# Reading a nanobody interface on adenosylcobinamide kinase

The target is adenosylcobinamide kinase from an uncultured Clostridium species, an enzyme of vitamin B12 coenzyme synthesis; the chain used here may be one domain of it. The binder is a nanobody. Structures and outcomes alike are computed, and no experiment has yet checked any of them.

Target sequence: MILITGGAFQGKRTYAMEHFQLTADDFVNGADCAEADLFQAKAVTDFQEYVRRVLKEGGDASTLAETLYTENPDILVITNELGSGVIPADPFDRQWREASGRAACDLAKYAVEVYRVVCGIGTVIKE

Starting nanobody sequence: DVQLQASGGGSVQAGGSLRLSCVASQNLSLFSLLGWYRQVPGSQRERVALIWNDTAIYAGSVEGRFTISRDNAKNSIYLQMNNLKPEDSAVYYCRAARPESYWGQGTQVTVSS

Predicted starting complex, target first:
Amino acid sequence: MILITGGAFQGKRTYAMEHFQLTADDFVNGADCAEADLFQAKAVTDFQEYVRRVLKEGGDASTLAETLYTENPDILVITNELGSGVIPADPFDRQWREASGRAACDLAKYAVEVYRVVCGIGTVIKE
Amino acid sequence: DVQLQASGGGSVQAGGSLRLSCVASQNLSLFSLLGWYRQVPGSQRERVALIWNDTAIYAGSVEGRFTISRDNAKNSIYLQMNNLKPEDSAVYYCRAARPESYWGQGTQVTVSS
């Protein structure tokens, strides 16, 4: 598993494509992918949106990272950092922010490499 | 406990070839990532080549000249280095990760002009 994190619009997908020789067709999107597609994909973008979907369906987000690692240990995961700025007023958005942060921490435990991308520049934070 | 033993370094003239070998104490199929890295004294260690998700990935500076491969029967990772340049002179380290990283001791490559 490889994890790429950073703020929205920081160039995470472009960084992943260049540094891991991925193409647009290698990605599924967390916002709209089926679970079976996630378990077979080379990469997923917007994993925080997959977390959001699980929460909206009343699912358990606490096991998502372990399940993904078990089913697809080689996947490259791209997720947004949701923890910057003003705390959301909406209780669901606070739940989503926390769940996404916990999932990213769990993914980082399974990842062989973790990158943070800022302004298109990747920094290795785990290898 | 995982141990990696790197070998195959040496001195060669520019344009020459070397083949690095790295023997793991465990089955290579247990690792999500296999790779070769290099370091020049006073610089950061840089990625040279990886095997990840059955895909070989190369640094731009070595693409077309270097080939990473594996032999699961011998628990071995290889780096074939062709058309060597003086700027390829470094200590080369092999790596295996799941997710914990294990590193070889390094093997010196010296390319003279």

Residues are numbered sequentially along each chain shown, so nanobody positions may differ from standard antibody schemes.

In the starting model, CDR2 covers one side of the site. The binder's W52 lies against the target's I2, F20, L22, D74 and L76, and its side chain hydrogen-bonds to the backbone of D74. Nearby, N53 touches D74, and I57 rests on F20 and Q21. CDR3 covers the other side: R95 pairs its positive charge with the target's E113, while A97 and P99 lie along the stretch from Y110 to V112. Between them, the binder's L33 touches V112 and E113, Y37 hydrogen-bonds to E113, and R47 hydrogen-bonds to the backbone of H19.

Each trial alters the working design, meaning the best version so far. Try to guess each answer before reading the solution.

## CDR2 beside the D74 loop

### Trial 1

Problem: What does a slightly longer side chain do at the tip of CDR2? The swap is N53Q. The old N53 touches the target's D74 and makes no recorded hydrogen bond.

Solution: The swap ranks higher and becomes the working design. In the model, Q53 hydrogen-bonds to the backbone of both K42 and D74 and touches both residues, while the binder's S32 gains a hydrogen bond to D74. Glutamine keeps asparagine's amide but carries it on a longer chain, which probably helps it reach both partners.

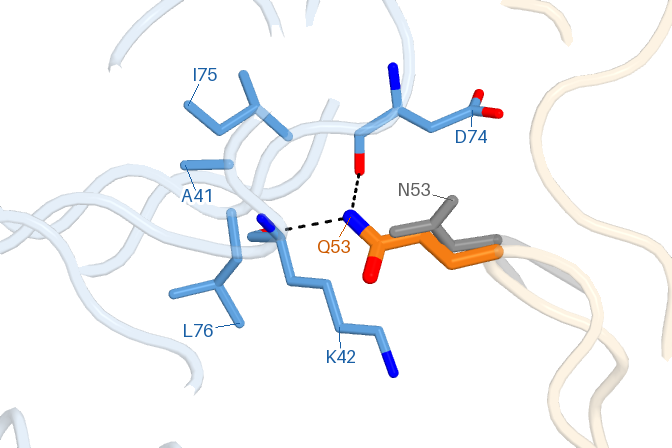
Close-up of N53Q, with the old side chain in gray, the new one in orange, and the target's A41, K42, D74, I75 and L76 in blue. In every panel, a dashed line is a polar contact in that particular model; the text follows the consensus of the predictions, so the two can differ.

## CDR3 along V112 and E127, and CDR2 at F20

### Trial 2

Problem: Can CDR3 trade charge for grease? The swaps are R95L and A97V. R95 forms a salt bridge with the target's E113, hydrogen-bonds to the backbone of V112 and touches E127. A97 rests on V112.

Solution: The pair is predicted to diminish binding by a large margin, so the working design stays. The model finds no trustworthy placement for this variant, so new contacts cannot be read. Leucine cannot pair with the acidic E113, which is a likely part of the problem, but the trial does not separate the two swaps.

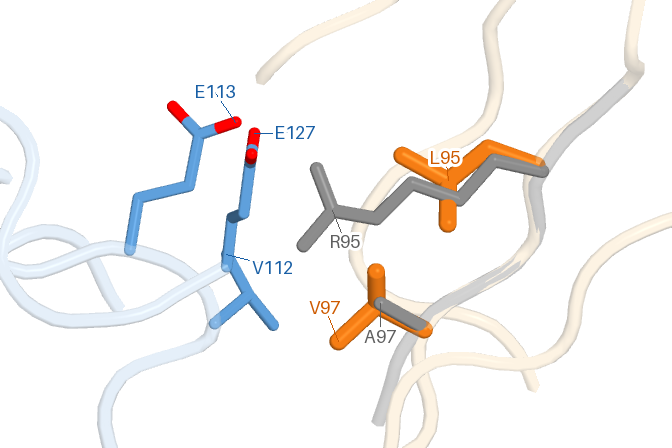
Close-up of R95L and A97V laid onto the earlier design's pose, with the target's V112, E113 and E127.

### Trial 3

Problem: How do two small changes of bulk behave together, one in each loop? The swaps are I57V, which trims a side chain resting on the target's F20 and Q21, and A97V, which enlarges one resting on V112.

Solution: This variant ranks far lower, and the working design is kept. Again the model settles on no dependable pose. Both swaps keep the side chains nonpolar, and the contacts do not explain so large a drop or show which swap matters more.

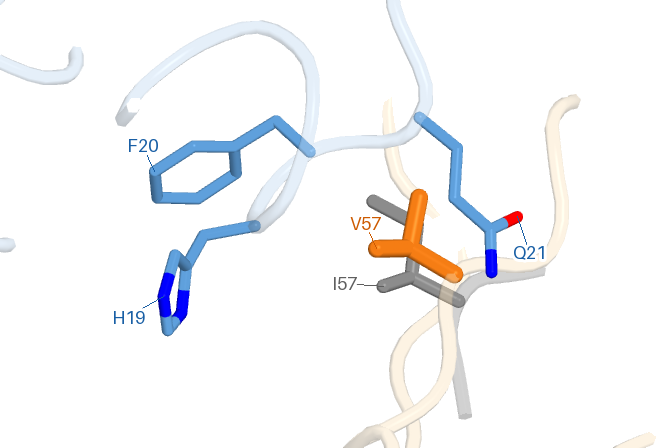
Close-up of I57V, with the target's H19, F20 and Q21.

### Trial 4

Problem: Is there use for an aromatic ring near the end of CDR3? The swap is S101F. The old S101 only grazes the target's E127.

Solution: On its own, this swap is computed to be strongly unfavorable, and the working design does not change. F101 does rest against E127, more fully than serine did, and no other contact is recorded as lost. The contacts therefore leave the result unexplained; what they show is that more touching is not automatically better.

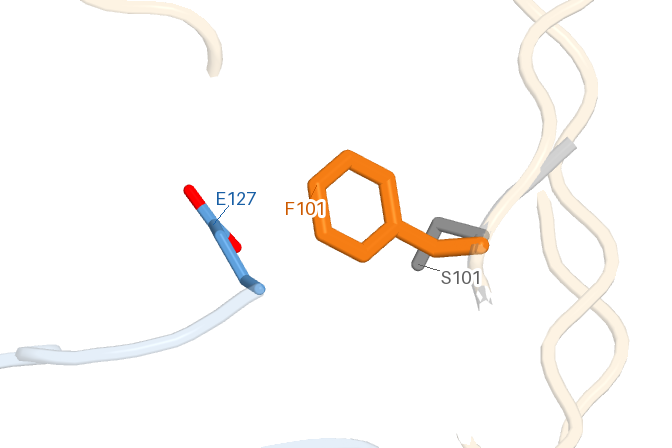
Close-up of S101F, with the target's E127.

## CDR2, CDR3 and CDR1 in combination

### Trial 5

Problem: What happens when three contact positions change at once? The swaps are Q53W, R95S and P99L. Q53 hydrogen-bonds to the backbone of the target's K42 and D74, R95 holds E113, V112 and E127, and P99 rests on Y110 and V112.

Solution: A large predicted loss follows, and the working design stands. W53 spreads over A41, K42, N72 and D74 but keeps only the backbone hydrogen bond to D74. L99 touches Y69 and Y110, while S95 has no steady contact. The binder's R47 forms a salt bridge with E113, its S32 touches D74 and its R98 touches P73, but L33 no longer touches E113. Uncharged serine cannot replace arginine's pairing with E113, a plausible contributor, though no single swap can be blamed.

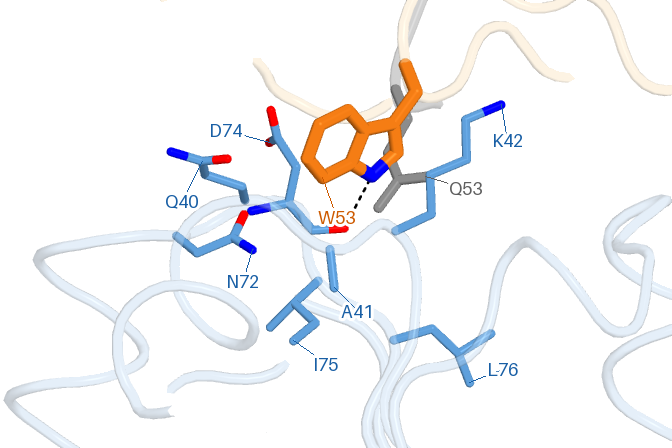
Close-up of Q53W, with the target's Q40, A41, K42, N72, D74, I75 and L76.

### Trial 6

Problem: Can a new positive charge in CDR2 work alongside a reshaped CDR3? The swaps are T55R, A97L and P99S. T55 has no steady contact with the target, A97 rests on V112, and P99 rests on Y110 and V112.

Solution: The trio ranks far lower, leaving the working design in place. With no reliable pose to read, the model does not show where R55, L97 or S99 would sit. The cause stays open, and the three swaps cannot be told apart.

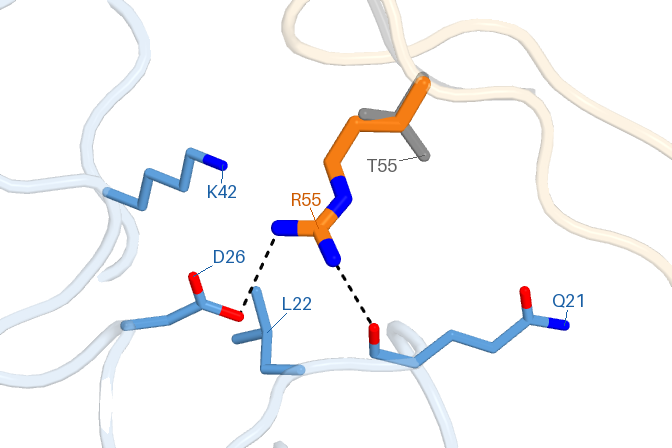
Close-up of T55R, with the target's Q21, L22, D26 and K42.

### Trial 7

Problem: What if the center of the interface and its charged neighbor both change? The swaps are L33P in CDR1 and R95Y in CDR3. L33 touches the target's V112 and E113; R95 makes the salt bridge to E113, the hydrogen bond to the backbone of V112 and the contact with E127.

Solution: The computed effect is heavily unfavorable, and the working design is retained. The whole pose shifts. P33 sits only lightly near M1, D74 and V112, and Y95 keeps contact with V112 alone. The binder's R47 now pairs with E113 but lets go of the H19 backbone, Y37 touches V112, I57 loses Q21 and A97 loses V112. Tyrosine brings no positive charge for E113, which may contribute, but the two swaps remain entangled.

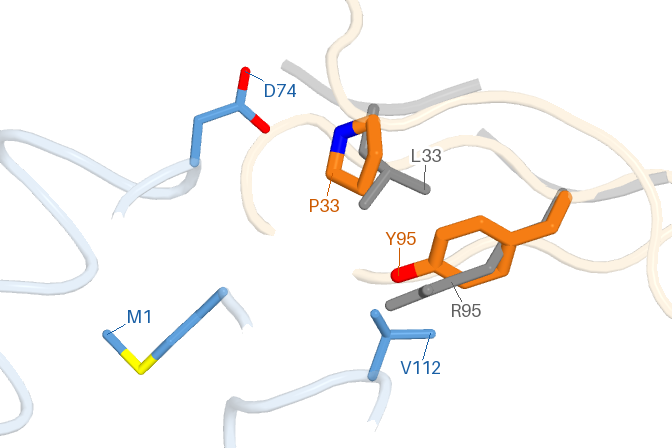
Close-up of R95Y and L33P, with the old binder laid onto the new pose and the target's M1, D74 and V112.

### Trial 8

Problem: Does CDR2 tolerate acidic side chains near F20? The swaps are I57D and Y58E. I57 rests on the target's F20 and Q21, and Y58 just brushes Q21.

Solution: Predicted binding falls sharply, so nothing is carried forward. D57 hydrogen-bonds to Q21 but no longer covers F20, and E58 finds no steady contact. Elsewhere, the binder's L50 touches F20, W52 gains D74 but loses L22, and W103 touches E127. A charged side chain is a poor match for the greasy F20, which probably matters here, though the share of each swap is unknown.

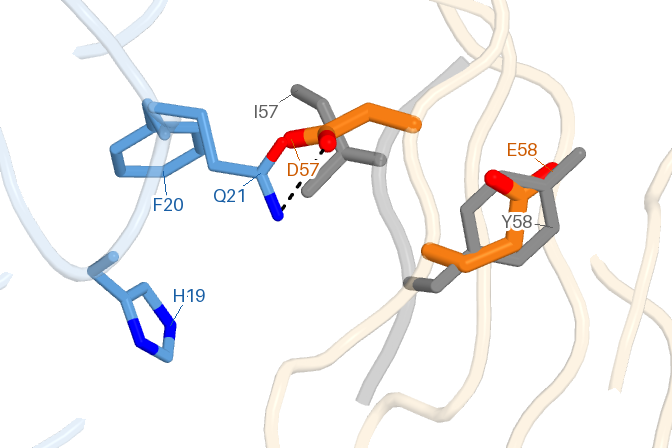
Close-up of I57D and Y58E, with the target's H19, F20 and Q21.

## CDR3 between E113 and Y110

### Trial 9

Problem: Can CDR3 change its basic residue and two neighbors together? The swaps are R95K, R98S and S101T. R95 holds the target's E113 and the backbone of V112 and touches E127; R98 lies lightly near Y69 and V112, and S101 grazes E127.

Solution: The trio is predicted to boost binding and becomes the working design. K95 keeps both the salt bridge with E113 and the hydrogen bond to the V112 backbone, but drops E127, which the binder's W103 now touches. S98 and T101 make only light contacts, and S32 loses its hydrogen bond to D74. Lysine preserves the positive charge that suits E113, but the gain belongs to the set, not to any one swap.

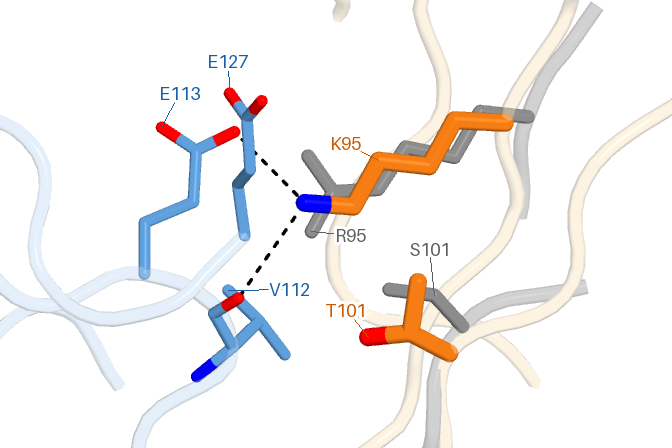
Close-up of R95K and S101T, with the target's V112, E113 and E127.

### Trial 10

Problem: Is a polar side chain enough at position 95? The swap is K95N. K95 forms a salt bridge with the target's E113 and hydrogen-bonds to the backbone of V112.

Solution: This lone swap ranks far lower, and the working design keeps its lysine. The model offers no convincing pose for N95. Asparagine is polar but uncharged, so it cannot form the salt bridge with E113, and that is the likeliest reason.

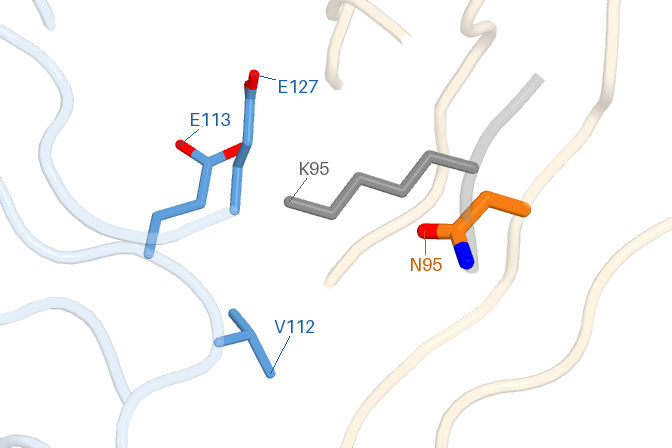
Close-up of K95N, with the target's V112, E113 and E127.

### Trial 11

Problem: What if CDR3 becomes smaller at one position and longer at another? The swaps are A97G and P99K. A97 rests on the target's V112, and P99 rests on Y110.

Solution: A predicted gain, and the pair joins the working design. K99 rests on both Y69 and Y110, and its backbone hydrogen-bonds to Y69; G97 only skims V112. Lysine's long chain can cover more surface than proline, which may help, but the pair was not split.

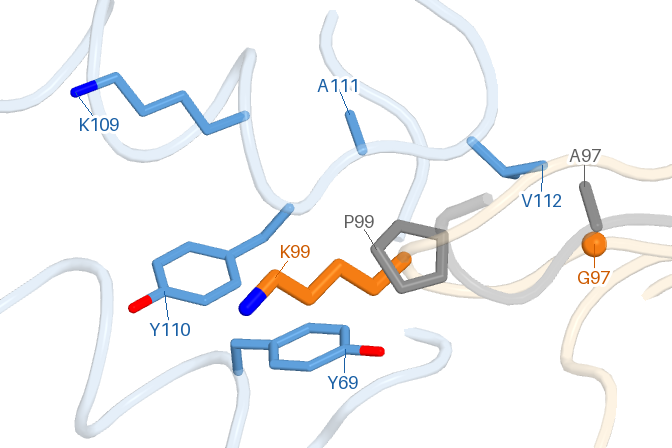
Close-up of P99K and A97G, with the target's Y69, K109, Y110, A111 and V112.

### Trial 12

Problem: Are the two long basic residues interchangeable at position 95? The swap is K95R. K95 pairs with the target's E113.

Solution: Arginine ranks lower here, and the working design is unchanged. R95 rests on V112 without its salt bridge to E113. The binder's Y37 also loses its hydrogen bond to E113, and W103 loses E127. Charge is conserved, so the larger arginine head may simply fit this version of CDR3 less well.

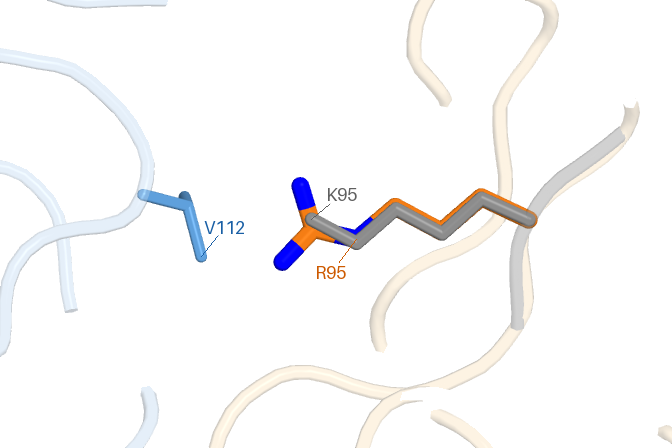
Close-up of K95R, with the old binder laid onto the new pose and the target's V112.

### Trial 13

Problem: Does the same basic exchange behave differently with a CDR2 partner? The swaps are T55N and K95R. T55 lies lightly near the target's Q21, and K95 pairs with E113.

Solution: The pair is computed to be unfavorable, so the working design holds. This time R95 does keep the salt bridge with E113, hydrogen-bonds to the V112 backbone and touches E127. Yet K99 loses its backbone hydrogen bond to Y69, and W103 again loses E127. N55 merely grazes K42. Arginine's bulk may disturb its neighbors even when its own contacts look good.

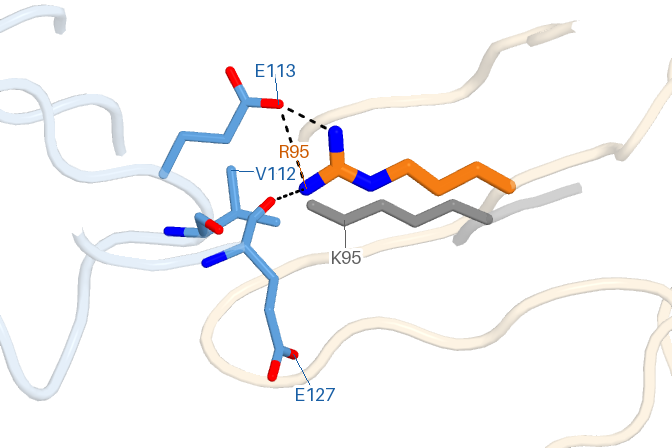
Close-up of K95R, with the target's V112, E113 and E127.

## The CDR2 edge and the end of CDR3

### Trial 14

Problem: How much do three lightly placed side chains matter? The swaps are T55N, A56L and T101S. T55 and A56 brush the target's Q21, while T101 sits lightly near V112 and E127.

Solution: The ranking is essentially level, and the working design stays. N55 lies near F20 and Q21, L56 still only brushes Q21, and S101 gains a hydrogen bond to the V112 backbone. Side chains with so little contact probably have little influence, although opposing effects could also cancel.

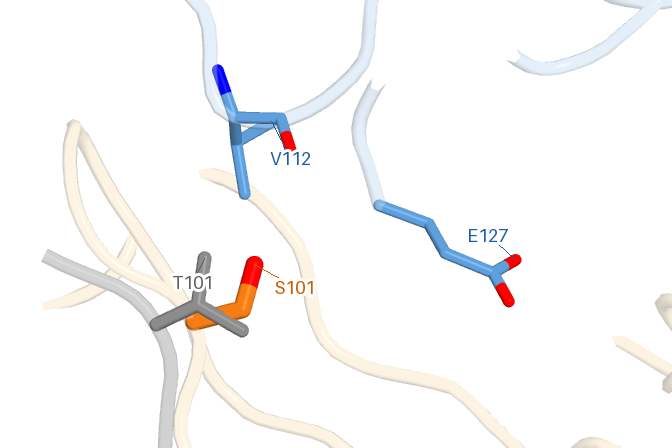
Close-up of T101S, with the target's V112 and E127.

### Trial 15

Problem: What does T55N do alone? The old T55 has only a light contact with the target's Q21.

Solution: No meaningful change is predicted, and the working design is kept. N55 shifts its light contact to K42. One small polar side chain replaces another at the edge of the interface, which fits the flat result.

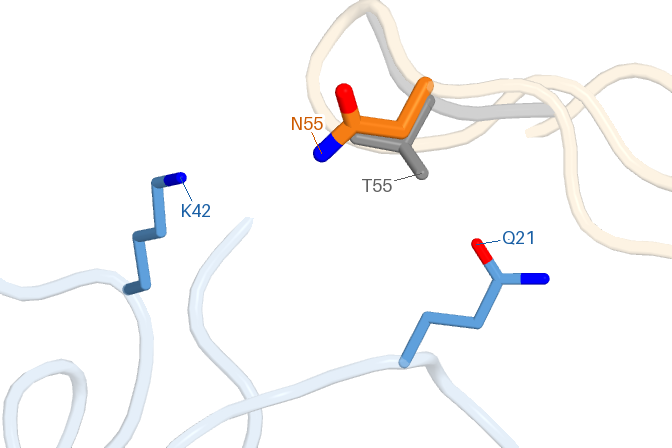
Close-up of T55N, with the target's Q21 and K42.

### Trial 16

Problem: Can CDR3 carry two arginines? The swaps are K95R and S98R. K95 pairs with the target's E113, and S98 lies lightly along Y69, Y110, A111 and V112.

Solution: The pair ranks lower, and the working design does not move. R95 keeps its salt bridge with E113. R98 rests on Y69 and P73, and its backbone hydrogen-bonds to that of V112. However, K99 loses its backbone hydrogen bond to Y69, and W103 loses E127. The extra contacts do not make up the difference, perhaps because bulky arginines crowd the loop.

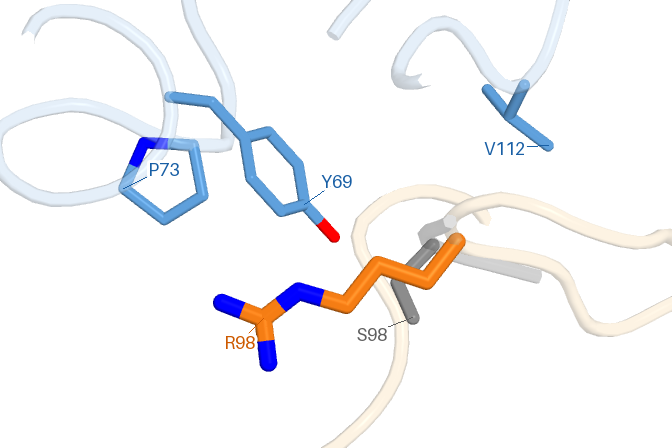
Close-up of S98R, with the target's Y69, P73 and V112.

## The complete interface

The best design overall is the one reached in trial 11. It differs from the start by N53Q, R95K, A97G, R98S, P99K and S101T, ranks far higher than the start, and has a confidently predicted interface.

Final nanobody sequence: DVQLQASGGGSVQAGGSLRLSCVASQNLSLFSLLGWYRQVPGSQRERVALIWQDTAIYAGSVEGRFTISRDNAKNSIYLQMNNLKPEDSAVYYCKAGSKETYWGQGTQVTVSS

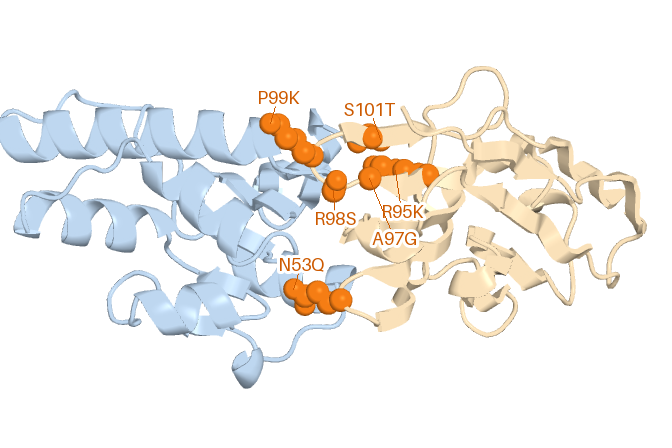
The whole final complex, with the target in pale blue, the binder in pale orange, and the side chains that differ from the start as orange spheres.

## What this target wants from a binder

The predictions favor a positive charge at binder position 95, facing the target's E113. Lysine is the preferred form in the final CDR3: asparagine alone fares far worse, and arginine ranks lower in all three returns, alone or accompanied. Leucine, serine and tyrosine also appear in losing sets, though always with other swaps.

At position 53, a side chain that can hydrogen-bond to the backbone of K42 and D74 is favored, and glutamine does this well. Tryptophan there was tried only within a losing set. Beside it, W52 covers the greasy I2, F20, L22 and L76, and I57 covers F20 and Q21. Position 57 appears to want a nonpolar side chain, but even valine was in a losing pair, so that lesson is tentative.

Along Y69, Y110 and V112, the favored combination is glycine at 97 and lysine at 99. Larger residues at 97, and leucine or serine at 99, appear only in losing sets, so their separate effects remain uncertain. At 101, small polar residues are acceptable while phenylalanine is clearly disfavored. Position 55 tolerates asparagine and offers little leverage.

The broader advice is to protect the charge pairing at E113 and the greasy cover over F20, and to be wary of bulk in CDR3. A new contact is worth having only if its neighbors keep theirs.